An exposed β-sheet asks a binder to satisfy backbone hydrogen bonds, cover nonpolar side chains and accommodate nearby charges at the same time. The site studied here, on a DUF1488 domain-containing protein from Roseovarius, posed this problem to a 69-residue minibinder.

Target sequence: MIIRQFRFDDLRFSSDAEEHRAIAILTTDISTLCLMTSAKLQSDVPPASLAEALAEDALRQIRRMPEYRRQADAVQVAEDAPKEFQRAS

Starting binder sequence: SNHIFKIGLNPATSKEEKRRLRKSAVKVFIEKGLLGNAEEIIREMKRRYGDEKKEFLEKLLKDLKKELQ

The predicted pose of the binder on its target:
Amino acid sequence: MIIRQFRFDDLRFSSDAEEHRAIAILTTDISTLCLMTSAKLQSDVPPASLAEALAEDALRQIRRMPEYRRQADAVQVAEDAPKEFQRAS
Amino acid sequence: SNHIFKIGLNPATSKEEKRRLRKSAVKVFIEKGLLGNAEEIIREMKRRYGDEKKEFLEKLLKDLKKELQ
Repeated sequence: MIIRQFRFDDLRFSSDAEEHRAIAILTTDISTLCLMTSAKLQSDVPPASLAEALAEDALRQIRRMPEYRRQADAVQVAEDAPKEFQRAS
Repeated sequence: SNHIFKIGLNPATSKEEKRRLRKSAVKVFIEKGLLGNAEEIIREMKRRYGDEKKEFLEKLLKDLKKELQ
């Protein structure tokens, strides 16, 4: 499975935990995945660094799924995969 | 289209966060034209949340059915 895009919706920050949480929407070559992601980073972290941390958390969760955990290369990320925050609607 | 939707739910995700996740998934499915998958999630939300969000969910289902025509 090749992930071609990360989109993050409903981003929220908890000051008590110093934690960002967002809904990750992953577009792949065969599917669309939605999962809750988190990153323990301070509130003033650059958006690009936050997107990378949330994407990494999403990948960790997917790679633990029974479908993917048997092979280290079962889940790949496209070289130019964008990581974008969605507007609240 | 060969797109298959999967909701990855972490057991640590709260009930409110699961509801927010399903709402976002419905928007994405509609945006991508995966209207059958969106309808399944709306029906699941109606079953799980009962009358609390009934009017909102019925409106989403009506809008989704218009998209299927």

Initially, the binder's first strand paired with target T32 and C34, while its first helix lay across target I23 and I25 and reached the surrounding charged residues. All structures and binding effects were computed, not measured.

## Mutant 1

N10T and R20N lowered predicted affinity relative to the starting design. In the first helix, R20 had formed a salt bridge with target D10 and hydrogen-bonded to its backbone; the shorter, neutral asparagine did neither. Loop position 10 only grazed the target with either side chain, making R20N the likelier cause.

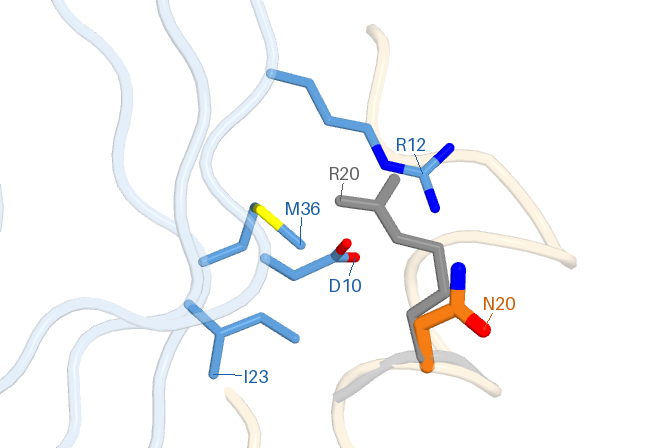
R20N beside target D10, R12 and I23, with the old side chain gray, the new one orange and target residues blue. Only one of the repeated predictions is pictured each time, with dashes for its possible hydrogen bonds; a bond that most other predictions lack is treated as absent in the text.

## Mutant 2

I4N with L21F was computed to be unfavorable. Strand position 4 lost its backbone hydrogen bond to target T32. On the helix, phenylalanine kept leucine's contacts with target I23, C34 and L35 and added M36, but hydrogen bonds to target D9 and D10 disappeared elsewhere, perhaps because the ring displaced the helix.

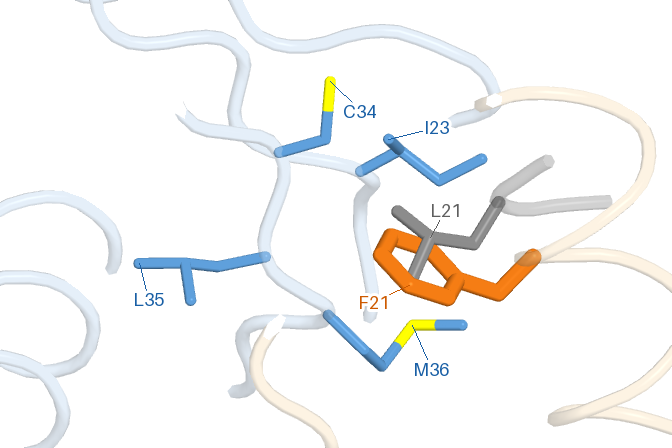
L21F among target I23, C34, L35 and M36.

## Mutant 3

K6I and E17W produced a large predicted gain, and this mutant became the current lead. Strand position 6 gave up a salt bridge to target E67 and a backbone bond to C34. Helix position 17 traded its salt bridge for broader packing across target R21, A22, I23 and M36. The binder shifted, pairing its H3 and F5 with target T32. Neither substitution could be credited alone.

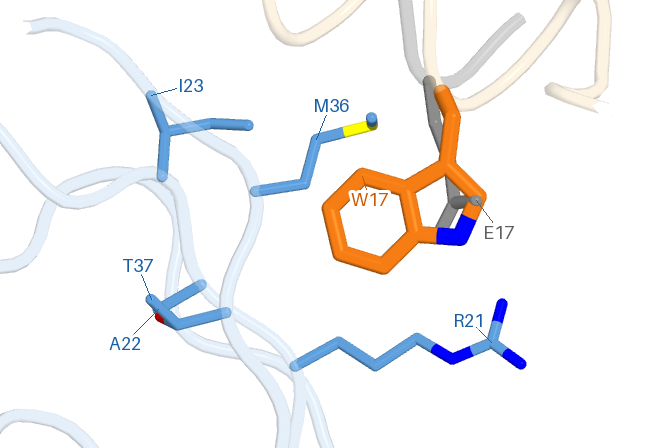
E17W with target R21, A22, I23 and M36.

## Mutant 4

W17E and I30K left predicted affinity essentially unchanged and were not retained. Glutamate recovered the salt bridge to target R21 while covering less surface, and helix position 30 made no persistent contact. This suggested that the preceding gain had not required tryptophan.

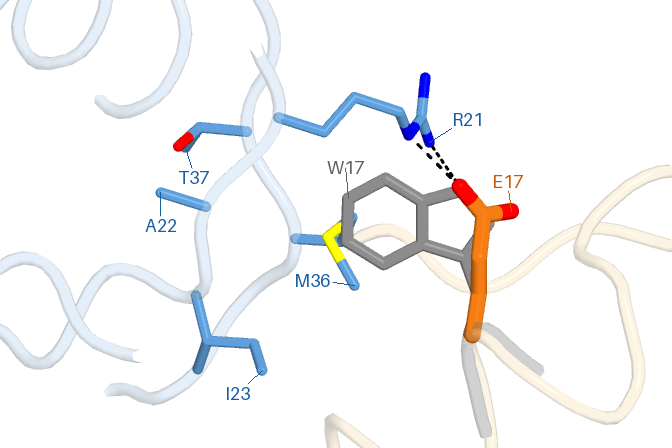
W17E with target R21, A22, I23 and M36.

## Mutant 5

With W17E and K23R, the modelled interface improved, and both were carried forward. E17 again paired with target R21, and the strand changed register: binder I4 and I6 replaced H3 and F5 as backbone partners of target T32. Comparison with mutant 4 pointed toward K23R, but this helix position had no stable target contact to explain an effect.

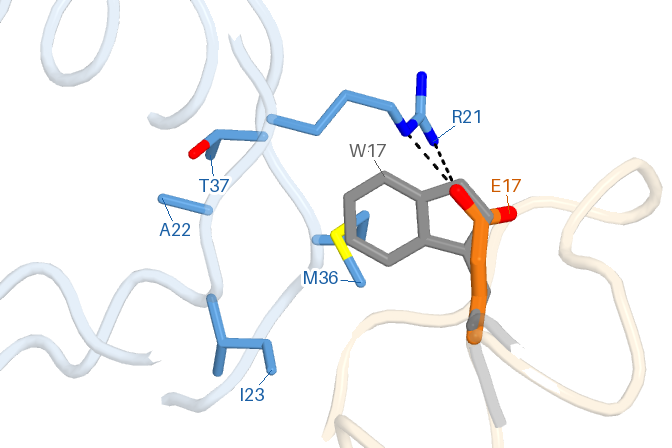
W17E near target R21, I23, M36 and T37.

## Mutant 6

L21V plus S24V was computed to be neutral, so the current lead stood. V21 touched target M36 in place of I23, C34 and L35. V24 lost serine's hydrogen bond to target D9 but reached I25, and this added nonpolar contact may have offset the losses.

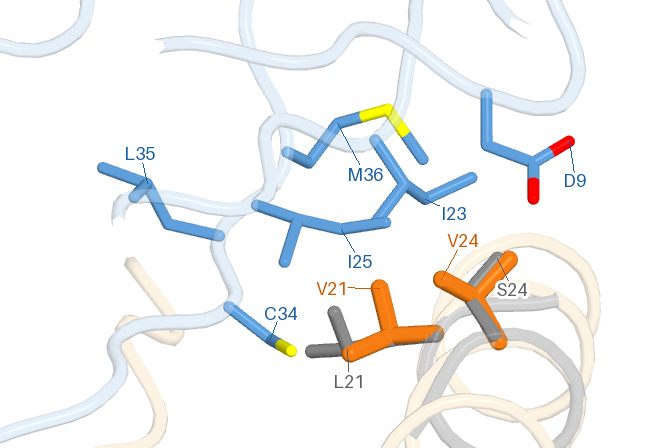
S24V and L21V with target D9, I23, I25, C34, L35 and M36.

## Mutant 7

K27R and G36E made no appreciable difference to predicted affinity and were set aside. Arginine preserved the positive charge at helix position 27 and its salt bridge to target D9. Position 36, in the second helix, had no lasting target contact.

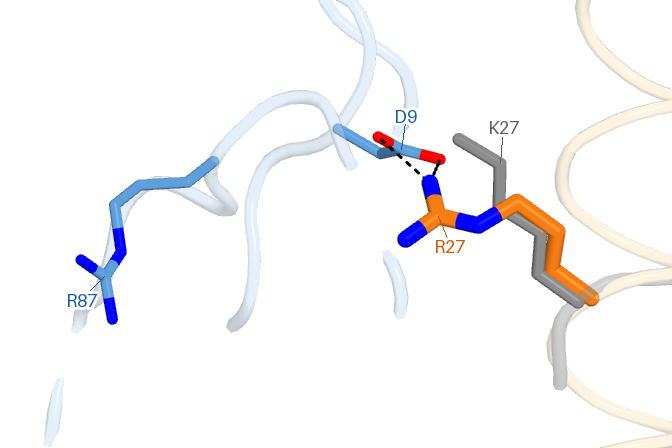
K27R with target D9 and R87.

## Mutant 8

Predicted affinity fell sharply with L21S and S24K. The complex could not be modelled reliably, leaving the new contacts unknown. Plausibly, serine removed nonpolar cover from target I23, C34 and L35, while lysine was too long for the space beside target D9 and I23.

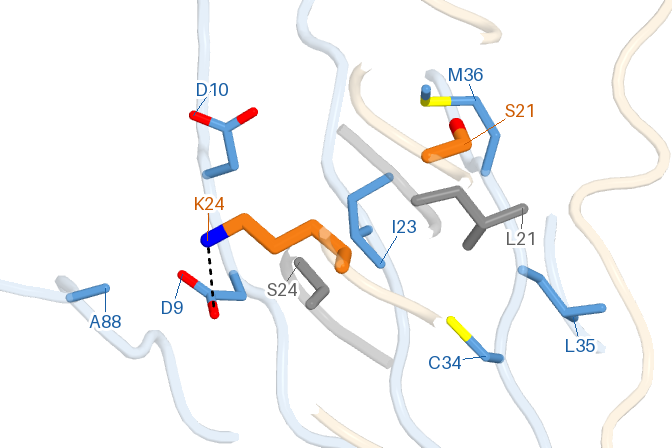
S24K and L21S with target D9, I23, C34 and L35.

## Mutant 9

I6K with K27R gave a large predicted loss. K6 regained its salt bridge to target E67, but the strand lost its backbone bonds to target T32 and the bond from binder G8 to target C34. R27 only brushed target D9. Because mutant 7 had tolerated K27R, disrupted strand pairing was the more probable explanation.

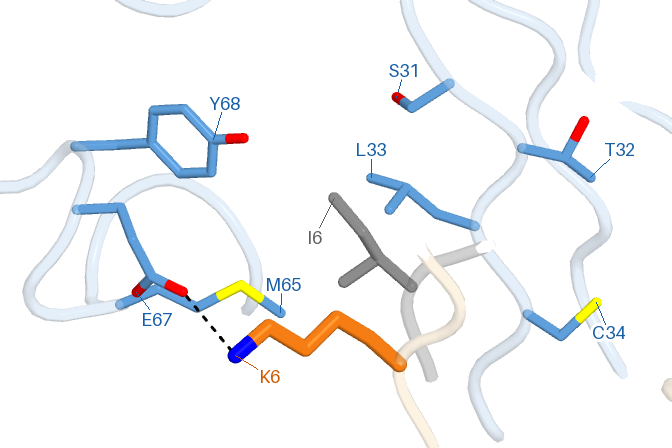
I6K with target T32, L33, C34, M65 and E67.

## Mutant 10

The mutant carrying F5N and I6R was expected to be a weaker binder. N5 exchanged aromatic packing for a hydrogen bond to the backbone of target T32. R6 kept its backbone pairing and reached target E67, but no longer rested against L33. The new polar contacts apparently did not repay the lost packing and the broken salt bridge from binder K27 to target D9.

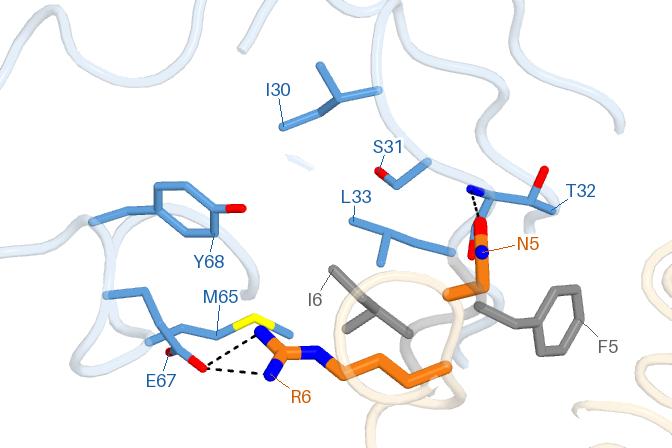
I6R and F5N with target T32, L33 and E67.

## Mutant 11

The modelled interface deteriorated with K27R and I30E. R27 maintained the salt bridge to target D9, and position 30 remained without a stable partner. Binder I6 lost its backbone bond to target T32, but contacts at the substituted positions did not explain the result.

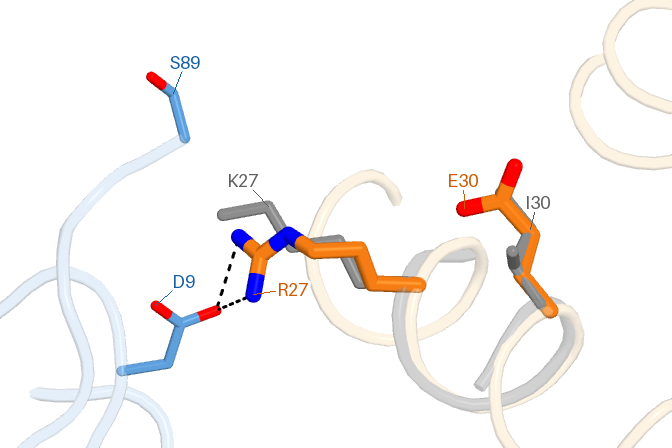
K27R and I30E with target D9 and S89.

## Mutant 12

I6T and R23K were computed to be strongly unfavorable. Threonine is β-branched like isoleucine, but smaller and more polar, and it kept neither the packing against target L33 nor the backbone bonds to T32 and C34. Position 23 still had no persistent contact, although reversing K23R may also have contributed.

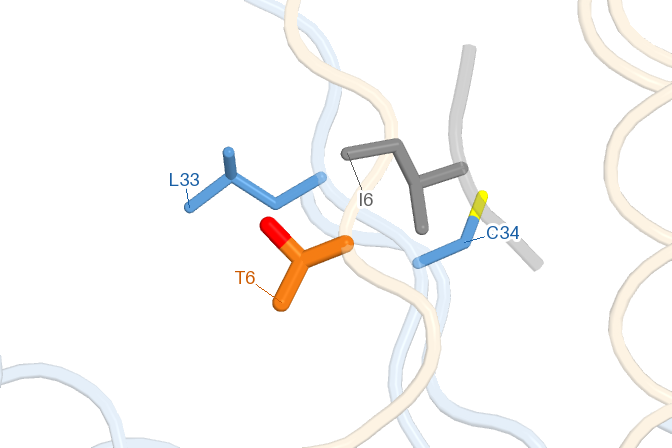
I6T beside target L33 and C34, with the old binder superimposed on the new pose.

## Mutant 13

A large predicted loss followed I6N and E31D. N6 made only glancing contacts, and backbone pairing failed at binder positions 6 and 8. On the helix, aspartate lost the salt bridge to target R7, probably because it is a methylene shorter than glutamate.

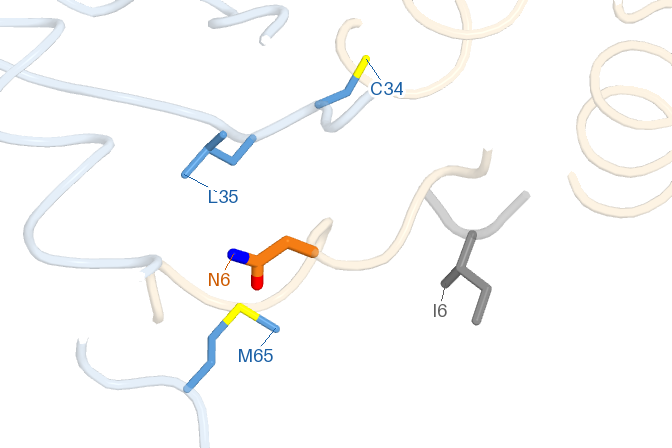
I6N beside target C34, L35 and M65, with the old binder superimposed on the new pose.

## Mutant 14

E17R with S24N was expected to yield a much weaker binder. No dependable placement emerged, so only the old contacts offered clues. Arginine would put a positive charge opposite target R21, and asparagine might fit poorly where serine had hydrogen-bonded to target D9.

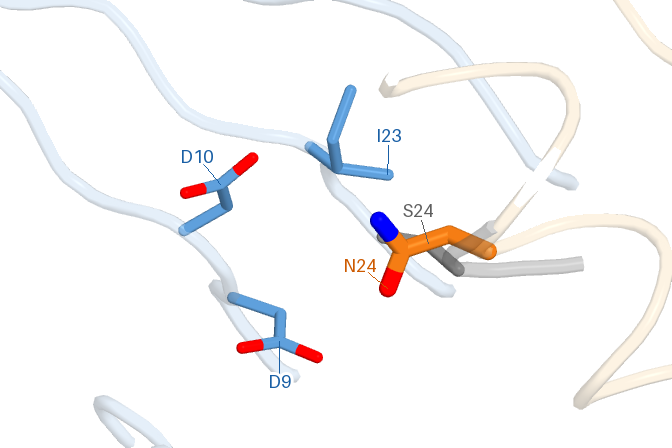
S24N with target D9, D10 and I23.

## Mutant 15

With I6L and V28Y, predicted affinity dropped steeply. Tyrosine extended helix position 28 beyond target I25 to R7, T27 and T32, yet binder positions 4, 6 and 8 lost their backbone pairing. Either leucine's different branching or tyrosine's bulk could have dislodged the strand.

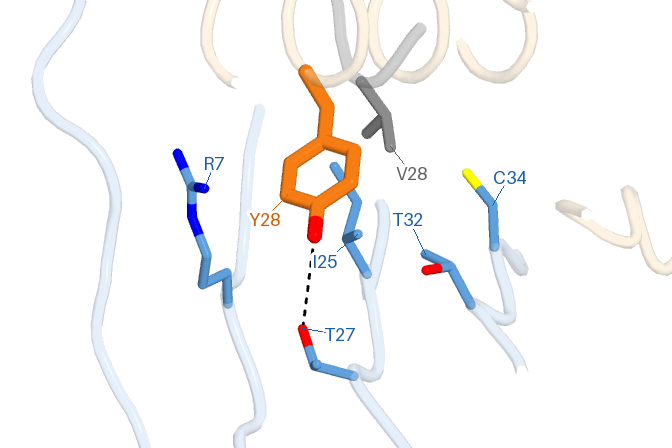
V28Y with target R7, I25, T27 and T32.

## Mutant 16

Predicted affinity rose with A25M and M45L, and both entered the current lead. Alanine on the first helix had scarcely reached target C34, whereas the longer, flexible methionine settled against it. This nonpolar contact was a plausible source of the gain, although M45L, in the second helix and without a stable target contact, was not tested separately.

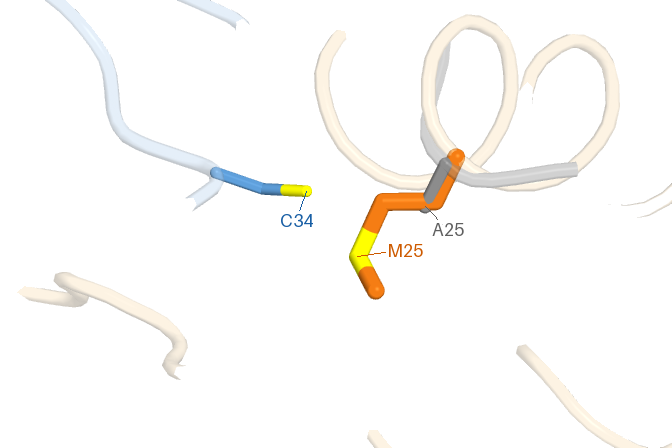
A25M beside target C34.

## Mutant 17

I6F and L21M brought a predicted loss. Both remained nonpolar and found additional partners, F6 reaching target L35 and M21 reaching target M36. However, binder positions 4 and 6 lost their backbone bonds to target T32, suggesting that shape mattered as well as hydrophobicity.

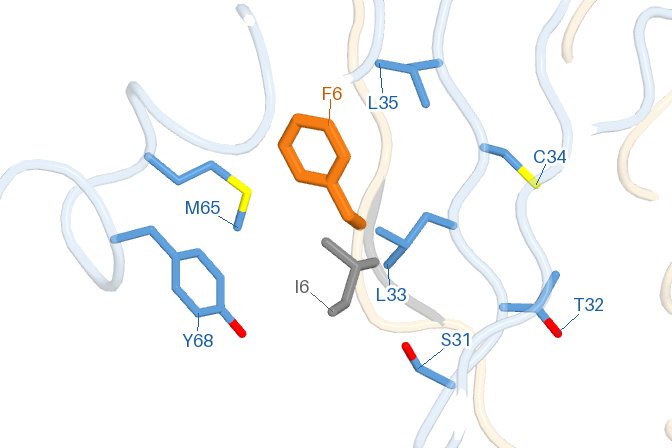
I6F with target T32, L33, C34, L35 and M65.

## Mutant 18

N10S and E17W left the modelled interface about as favorable as before and were not adopted. Loop position 10 had no lasting contact. Tryptophan again replaced the salt bridge to target R21 with wider packing, consistent with a roughly even exchange.

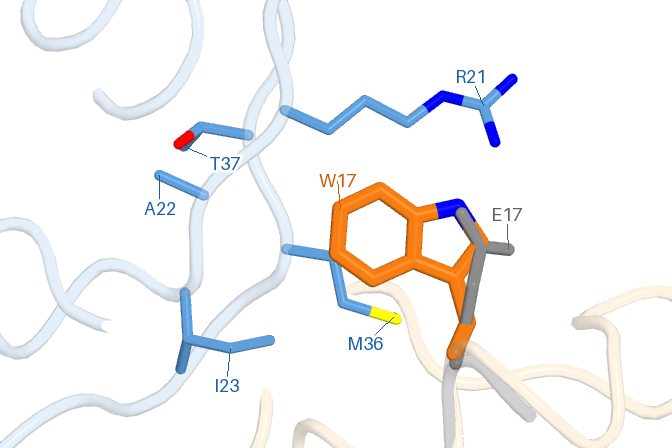
E17W with target R21, A22, I23 and M36.

## Final design and interface preferences

The best design was mutant 16, which carried K6I, K23R, A25M and M45L. Its interface was modelled with confidence, and it was predicted to bind far more strongly than the starting design.

Final binder sequence: SNHIFIIGLNPATSKEEKRRLRRSMVKVFIEKGLLGNAEEIIRELKRRYGDEKKEFLEKLLKDLKKELQ

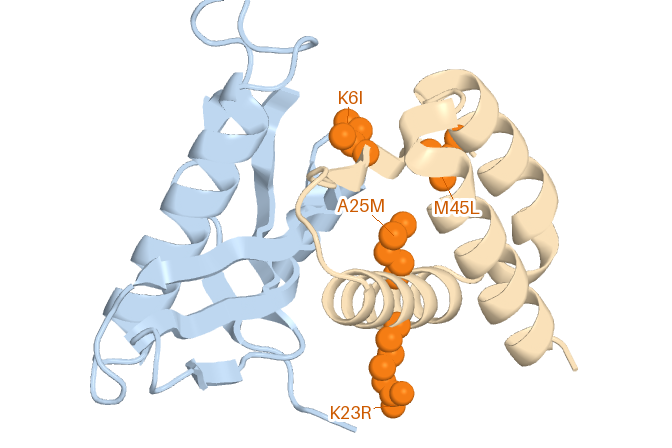
The final complex, with the target pale blue, the binder pale orange and side chains differing from the start as orange spheres.

The predictions favored a binder strand paired to target T32 and C34 through the backbone at positions 4, 6 and 8, with F5 against target T32. Isoleucine was preferred at position 6, beside target L33 and M65, possibly because it is both nonpolar and β-branched. Charged, polar, aromatic and even leucine replacements all accompanied predicted losses, although each came with a second substitution.

On the helix, the predictions favored nonpolar L21, M25 and V28 over target I23, I25, C34 and L35, with a small residue at binder position 24. Around them, binder E17, R20, K27 and E31 complemented target R21, D10, D9 and R7, respectively. Position 17 also tolerated tryptophan, and R23 was retained without a clear structural explanation. The changes to avoid, as judged from paired substitutions, were making the helix's nonpolar center polar, shortening R20 or E31, reversing the charge of E17, and gaining side-chain contacts at the expense of strand pairing.